The binder, an antibody Fv, covered a patch of helices and loops on bacterial D-sedoheptulose-7-phosphate isomerase, a surface rich in charged side chains.

Target sequence: MLSCGNGGSHCDAMHFAEELTGRYRENRPGYPAIAISDVSHISCVGNDFGYDHIFSRYVEAVGREGDVLLGISTSGNSGNVIKAIEAAREKGMKVITLTGKDGGKMAGTADIEIRVPHFGYADRIQEIHIKVIHILIQLIEKEMAK

Starting Fv: VH: QVQLKQSDAELVKPGASVKISCKASGYTFTNYLMHWVKQKPEQGLDWIGYILPSNGGAKYNEKFKDKVTLTADKSSSTASMHLNSLTSEDSAVYFCKRRSPKTSYWGQGTTLTVSS VL: DILMTQSHKFMSTSVGDRVSITCKASQDLYIYLAWYQQKPGRSPKVLIYSATNRHTGVPDRFTGSGSGTDFTLTISNVQSEDLTDYFCQQTYPLQDTFGVGTKLELK

Predicted starting complex, target first:
């Protein structure tokens, strides 16, 4: 799995990946996940091609058909997350999104969208997003234990 | 290899409805968007919209949103475009296409003729 | 919505000449632009993807250039089979918006 997001949603993307590769609750084998967070990559792509491309360039290089992208944006309008979804689609990946408000430009672009319909500040949306992340990890662990 | 096979040409009367189909093979149908494009001889190519076959979600060019309905049948790997309330302005060649990073795969085209 | 403008609907040339077809986008596309060739009665074929990359099997005489809003397809040493239609297409953000096309004709 690949995960991406900006600011607090970047922390959520990293949290998702580390709880799969590392540990959530019970000890179990590490599961494959990568947050798009390599500072050298982000710096290079941001400087040479623009910040809108930092996630999509990684998806282009690393993504394979059948892989899953988790895209996180509280507004649903994060340009670089939208471009990652587009890159994922061209590579035949599945897409899950965590969004807020009305889903923004990301609405209707994912195989599965989990939207927090809150129009205030992003912190309340992110509080729900981290709960959703823990639920997703618990469900993944249950399915993988079979 | 990726192949998109479209339904045969249609000759229809004004006011009728028509369905144009596109059968996909050679790839996982539910993993990719299916785009639709209109081509009139004196005008170039107009993007109509796309459908995501995995959940049936579609996006439409505003120009076509009241004219066109897109559907997909996962069991037959077939995308379909429904056009309603046909007029002579709808006479065109219609293509389905699938994108990839280095190219696009096109159906052979379906000619629709709306004539009284 | 993004508008794609090809300034010339028709261009006249001779075999062996060098011709440049232009395409302008109403918004910054970065490199998300493709060039297509279409012969009468056939589906479009990709010549150039990502603004500058030739698709497999496309002759070296076809060159894509530009980025952002201004893009050019250049055909060096025009051949008789090149006298057909050329379209630019943008793929950002997953809309397949096309230019109106440029028909290359014998002078």
């Amino acid at each position: 799995m690949l995960s991406c997001g900006n600011g607090g949603s970047h922390c959520d993307a990293m949290h998702f990946a580390e709880e799969l590769t590392g540990r959530y609750r019970e000890n179990r084998p590490g599961y494959p996940a990568i947050a798009i967070s390599d500072v050298s990559h982000i710096s290079c792509v941001g400087n040479d091609f623009g910040y809108d491309h930092i996630f999509s360039r990684y998806v282009e290089a690393v993504g394979r058909e059948g892989d899953v992208l988790l895209g996180i944006s509280t507004s649903g309008n994060s340009g670089n997350v939208i471009k990652a979804i587009e890159a994922a689609r061209e590579k035949g990946m599945k897409v899950i999104t965590l969004t807020g408000k009305d889903g923004g430009k990301m609405a209707g672009t994912a195989d599965i969208e989990i939207r927090v319909p809150h129009f205030g500040y992003a912190d309340r949306i992110q509080e729900i997003h981290i709960k959703v992340i823990h639920i997703l990890i618990q469900l993944i662990e249950k399915e993988m234990a079979k | 290899q990726v192949q998109l096979k479209q339904s045969d040409a249609e000759l229809v009367k004004p006011g009728a409805s028509v369905k144009i189909s596109c059968k996909a093979s050679g790839y996982t149908f539910t993993n990719y968007l299916m785009h639709w494009v209109k081509q009139k001889p004196e005008q170039g190519l107009d993007w109509i919209g796309y459908i995501l076959p995995s959940n049936g979600g579609a996006k439409y060019n505003e120009k076509f949103k009241d004219k066109v309905t897109l559907t997909a049948d996962k069991s037959s790997s077939t995308a379909s475009m429904h056009l309603n309330s046909l007029t002579s302005e709808d006479s065109a060649v219609y293509f389905c296409k699938r994108r990839s990073p280095k190219t696009s795969y096109w159906g052979q085209g379906t000619t629709l003729t709306v004539s009284s | 919505d993004i508008l794609m403008t090809q300034s010339h609907k028709f261009m006249s040339t001779s075999v062996g000449d060098r011709v440049s077809i232009t395409c302008k986008a109403s918004q910054d596309l970065y490199i998300y632009l493709a060039w297509y060739q279409q012969k009468p009665g056939r589906s479009p074929k990709v010549l150039i993807y990502s603004a500058t990359n030739r698709h497999t099997g496309v002759p070296d005489r076809f060159t894509g250039s530009g980025s952002g809003t201004d893009f050019t397809l250049t055909i060096s040493n025009v051949q008789s089979e090149d006298l057909t239609d050329y379209f630019c297409q943008q793929t950002y953000p997953l809309q397949d918006t096309f230019g109106v096309g440029t028909k290359l004709e014998l002078k």

Residues are numbered sequentially along each chain, not by an antibody scheme. The heavy chain lay over target R89 and E90 on a helix, K94 on a strand, and the loop around D111. The light chain met the target's helical residues F49, H53, K83 and E86. Every structure and binding outcome described here was computed rather than measured. Each mutant was compared with the template, meaning the best design up to that point.

The first mutant carried heavy-chain N55T, replacing an asparagine that hydrogen-bonded to the backbone of target A110 and D111. The substitution was predicted to be neutral, and the template was retained. Threonine rested against D111, perhaps offsetting the lost hydrogen bonds, while heavy-chain L52 lost contact with that residue.

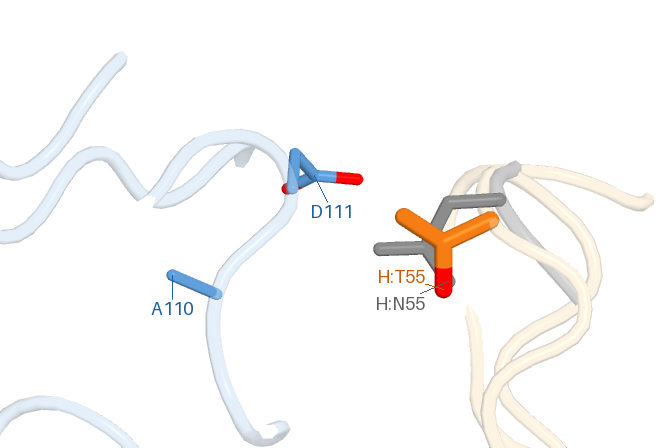
Heavy-chain N55T beside target A110 and D111, with the old side chain gray, the new one orange and target residues blue. In every panel, a dashed line is a polar contact in that particular model; the discussion ignores those that don't recur across predictions.

Light-chain I31P altered a CDR-L1 residue that had no steady contact with the target. Predicted affinity fell. Proline made no steady contact either, but neighboring light-chain Y30 lost its packing against target F49 and H53, suggesting that the constrained backbone had changed the loop's shape.

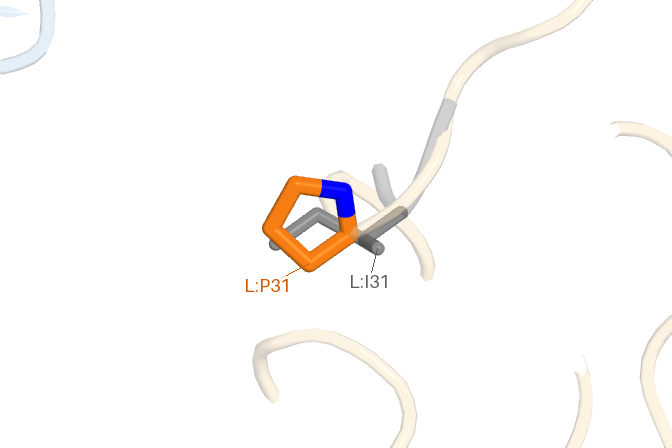
Light-chain I31P, with no target residue near enough to be drawn.

Light-chain Y32F removed the hydroxyl from a tyrosine that both packed against target H53 and hydrogen-bonded to it. This mutant was strongly disfavored by the calculation. It could not be placed on the target with confidence, so the importance of a polar tip here was only an inference.

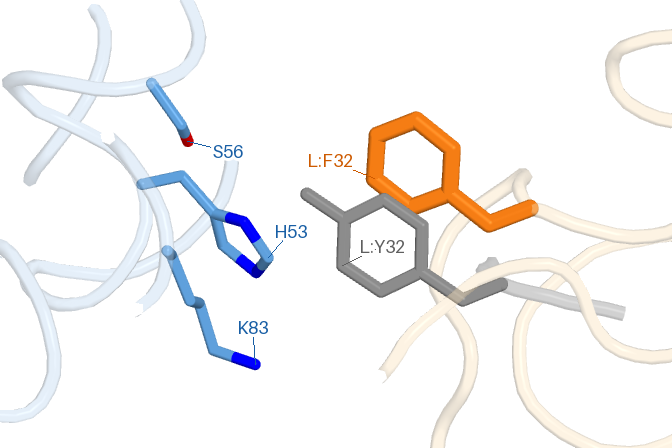
Light-chain Y32F near target H53, S56 and K83.

In CDR-L3, light-chain P93N replaced a proline that only grazed target E86. The mutant came out ahead in the prediction and became the template. Asparagine itself merely brushed target K83 and E86, but light-chain Y92 now hydrogen-bonded to K83 through its backbone instead of its side chain. Removing the proline may have let the loop settle differently.

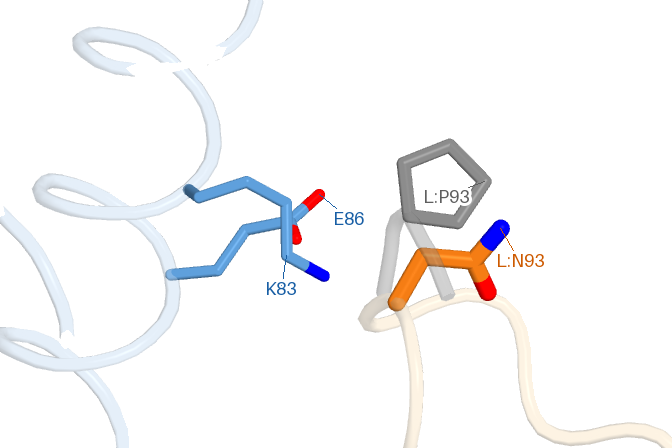
Light-chain P93N beside target K83 and E86.

The next mutant was heavy-chain K59P + light-chain L94F. The lysine had no steady target contact, whereas the leucine lay against target E86 and R89. The pair was predicted to be deleterious. Proline also lacked a steady partner, and phenylalanine traded R89 for E90. Some packing appeared elsewhere, but hydrogen bonds were lost from heavy-chain N55 to the target D111 backbone and from light-chain Y32 to target E60. Either substitution could have been responsible.

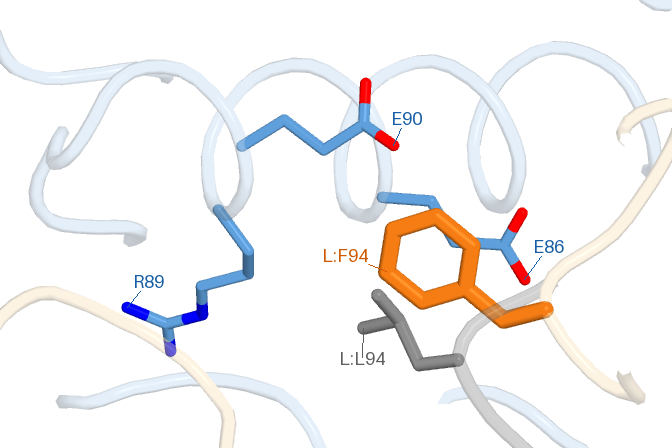
Light-chain L94F among target E86, R89 and E90.

Heavy-chain S100D + light-chain Y32W changed a serine at the fringe of target E90 and a tyrosine that, in this template, packed and hydrogen-bonded with target E60. Predicted affinity fell sharply, and no reliable complex emerged. Aspartate might have been repelled by E90, or tryptophan might have been too bulky, but the effects could not be separated.

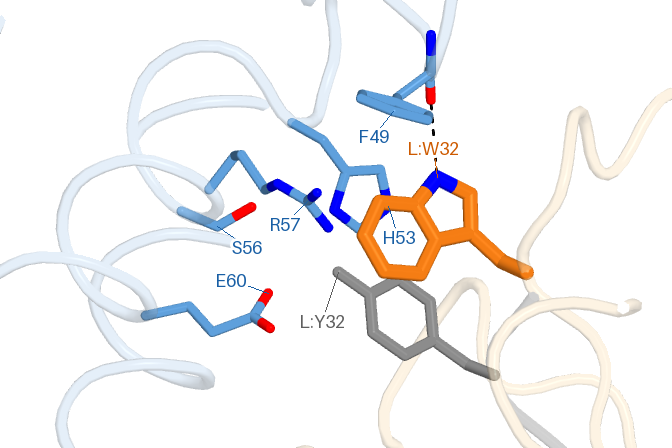
Light-chain Y32W near target F49, H53, R57 and E60.

Heavy-chain K59S+S100Y again replaced the lysine that lacked a steady partner and the serine that skirted target E90. The mutant came out far behind in the prediction, with its position on the target uncertain. Both mutants that enlarged heavy-chain S100 had behaved this way, hinting at limited room, although neither changed that residue alone.

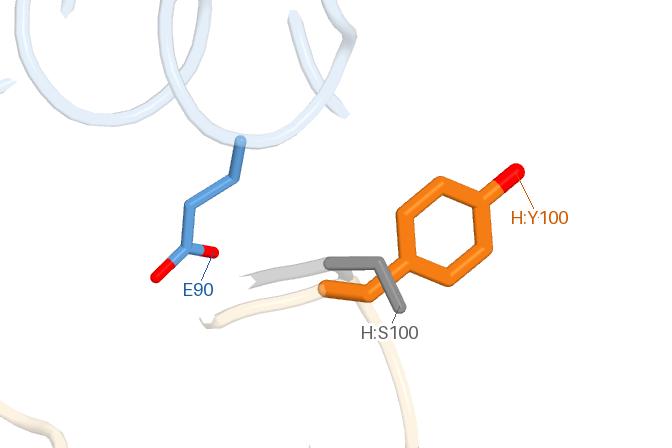
Heavy-chain S100Y beside target E90.

Heavy-chain R99L replaced the CDR-H3 arginine that lay against target E90 and formed a salt bridge with it. The substitution was disfavored by the calculation. Leucine scarcely reached the glutamate, and the loss of both charge pairing and packing was the likely cost.

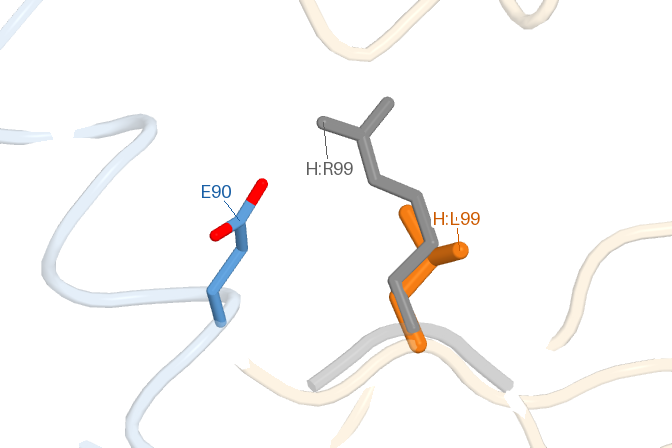
Heavy-chain R99L beside target E90.

Heavy-chain R99K put a different positive side chain in place of the same arginine opposite target E90. Predicted affinity fell. Lysine preserved the salt bridge but not the packing, while light-chain Y92 gained contact with target H53. Charge alone apparently did not reproduce what the broad, flat guanidinium group supplied.

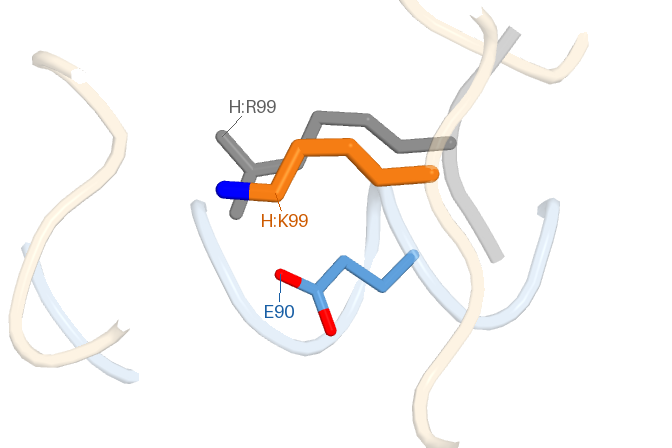
Heavy-chain R99K beside target E90.

Heavy-chain N55D converted the amide that bonded to the backbone of target A110 and D111 into a carboxylate. It was predicted to be strongly deleterious. Aspartate made only glancing contact, and heavy-chain L52 parted from D111. Threonine had given up the same bonds without penalty, so repulsion from the acidic D111 was the more plausible cause.

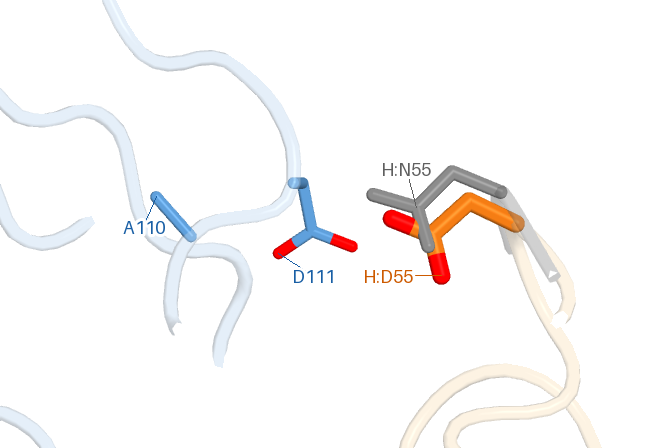
Heavy-chain N55D near target A110 and D111.

Heavy-chain R99E reversed the charge of the residue paired with target E90. The calculation disfavored it heavily. The new glutamate hardly met E90, and light-chain L94 lost its packing against target R89. Replacing attraction with repulsion probably explained why this cost more than leucine or lysine had.

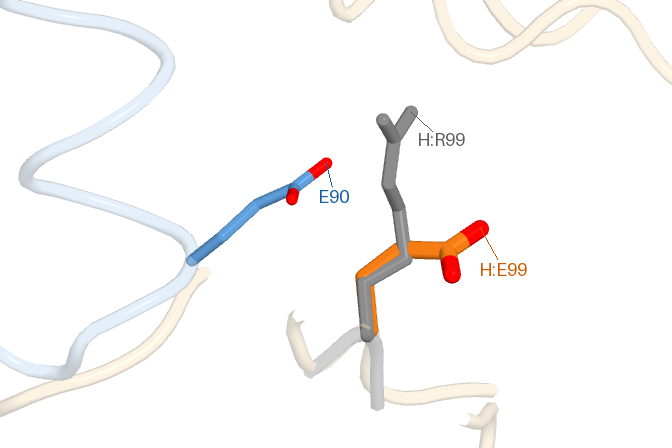
Heavy-chain R99E beside target E90.

Heavy-chain L52F enlarged a CDR-H2 leucine that sat against target R89 and D111. Predicted affinity dropped steeply. Phenylalanine kept those partners, but heavy-chain N55 shifted a hydrogen bond from the backbone of target D111 to that of G108, and the heavy-chain T30 backbone lost its bond to target K94. The ring may have displaced its surroundings, at a cost that new contacts between light-chain Y92 and target H53 did not repay.

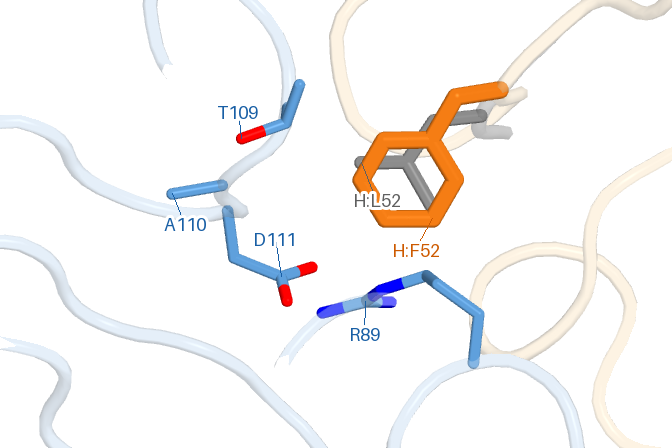
Heavy-chain L52F among target R89, T109, A110 and D111.

Heavy-chain N55T+G57N changed the asparagine bonded to the backbone of target A110 and D111, along with a glycine that had no steady contact. The pair was favored by the calculation and became the template. As before, threonine lay against D111 and heavy-chain L52 lost that contact, but the new N57 hydrogen-bonded to the backbone of target G108. Because N55T alone had been neutral on the starting design, G57N probably supplied the gain, though it may have needed the threonine beside it.

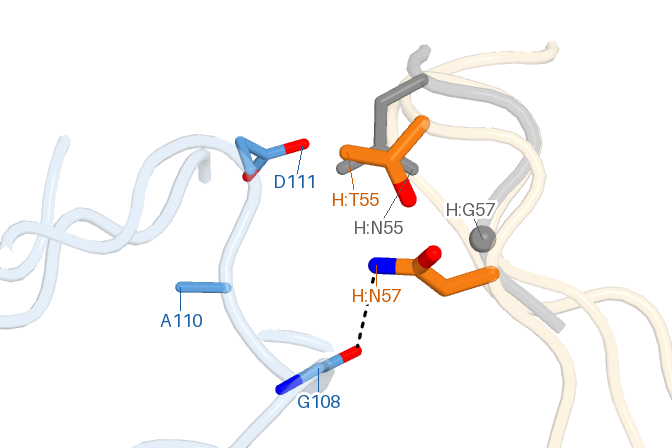
Heavy-chain N55T+G57N near target G108, A110 and D111.

Heavy-chain L52D placed an acid where leucine now packed against target R89. The mutant came out far behind in the prediction and gave no dependable binding geometry. Although aspartate can pair with arginine, here it would also have approached target D111 and removed nonpolar surface. Taken with L52F, this suggested a need for a hydrophobic residue of moderate size.

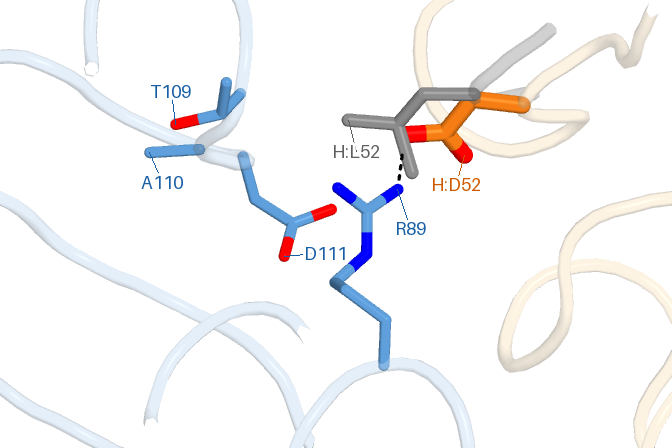
Heavy-chain L52D among target R89, T109, A110 and D111.

Light-chain L94F was next made alone, replacing the leucine that rested on target E86 and R89. It was predicted to be deleterious. The ring again contacted E86 and E90. Light-chain Y30 gained packing with target G50 but lost its hydrogen bond to R57, and heavy-chain T30 lost its bonds to target K94. Such scattered changes suggested that the larger residue had shifted the seating of the Fv.

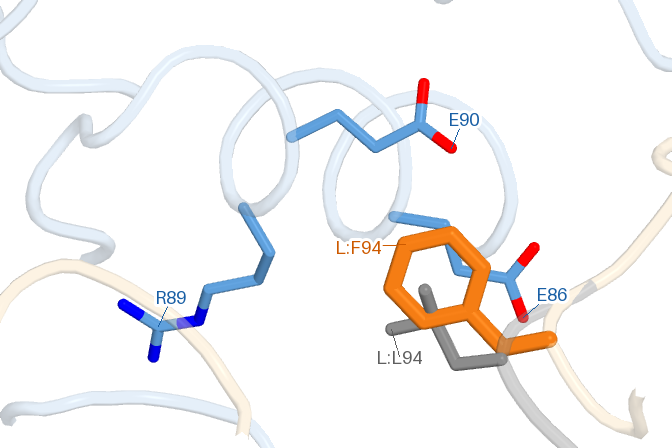
Light-chain L94F beside target E86, R89 and E90.

Light-chain Y32K replaced the tyrosine that now lay against target H53 and E60 and hydrogen-bonded to E60. Predicted affinity rose, and the mutant became the template. Lysine gave up the ring's packing and formed a salt bridge with E60. Together with Y32F, this implied that a polar or positive tip mattered more here than an aromatic ring.

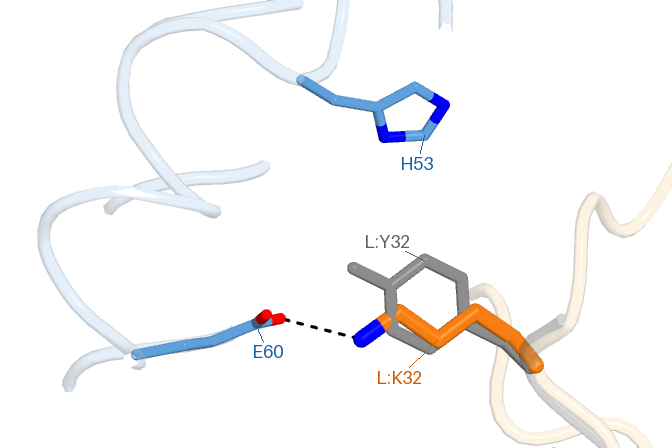
Light-chain Y32K near target H53 and E60.

Heavy-chain N31Y replaced a CDR-H1 asparagine that rested on target G92 and hydrogen-bonded to its backbone and to K94. Predicted affinity was essentially unchanged, so the template was kept. Tyrosine spread over target E65, G66, G92 and K94, while heavy-chain T30 lost its side-chain bond to K94. Broader packing seemed to balance the lost hydrogen bonds.

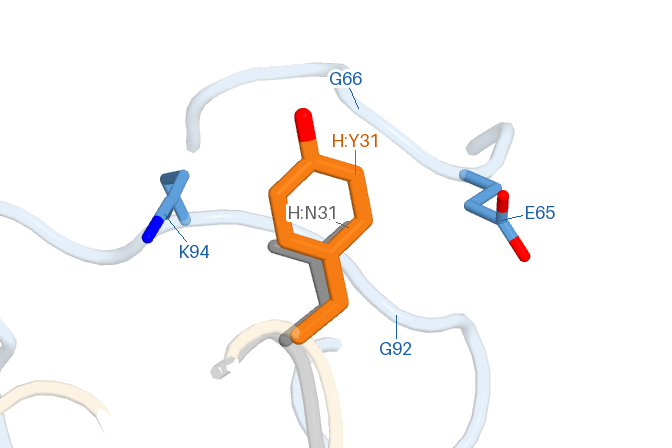
Heavy-chain N31Y among target E65, G66, G92 and K94.

The best design therefore carried heavy-chain N55T+G57N and light-chain Y32K+P93N. It came out far ahead of the starting Fv in the prediction, and its interface was modelled with confidence.

Final Fv: VH: QVQLKQSDAELVKPGASVKISCKASGYTFTNYLMHWVKQKPEQGLDWIGYILPSTGNAKYNEKFKDKVTLTADKSSSTASMHLNSLTSEDSAVYFCKRRSPKTSYWGQGTTLTVSS VL: DILMTQSHKFMSTSVGDRVSITCKASQDLYIKLAWYQQKPGRSPKVLIYSATNRHTGVPDRFTGSGSGTDFTLTISNVQSEDLTDYFCQQTYNLQDTFGVGTKLELK

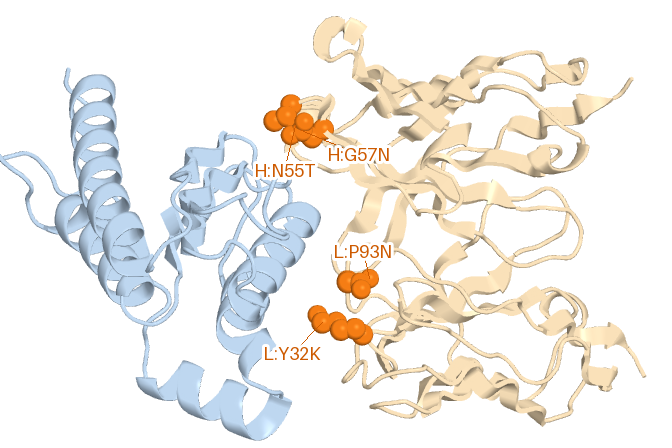
The whole final complex, with the target pale blue, the binder pale orange and side chains that differ from the start shown as orange spheres.

Against this target, the predictions favored positive side chains opposite the helical glutamates: arginine at heavy-chain 99 for target E90, and lysine at light-chain 32 for target E60. Along the target loop from G108 to D111, they favored small, uncharged polar residues, namely heavy-chain S54, T55 and N57. Leucine was preferred at heavy-chain 52 and light-chain 94, against target R89 and E86 respectively, and asparagine was preferred to proline at light-chain 93. Heavy-chain 31 accepted either asparagine or tyrosine near target G92 and K94. The predictions argued against acids at heavy-chain 52, 55 and 99, phenylalanine in place of either leucine or at light-chain 32, and proline at light-chain 31. Less certainly, they also argued against enlarging heavy-chain S100.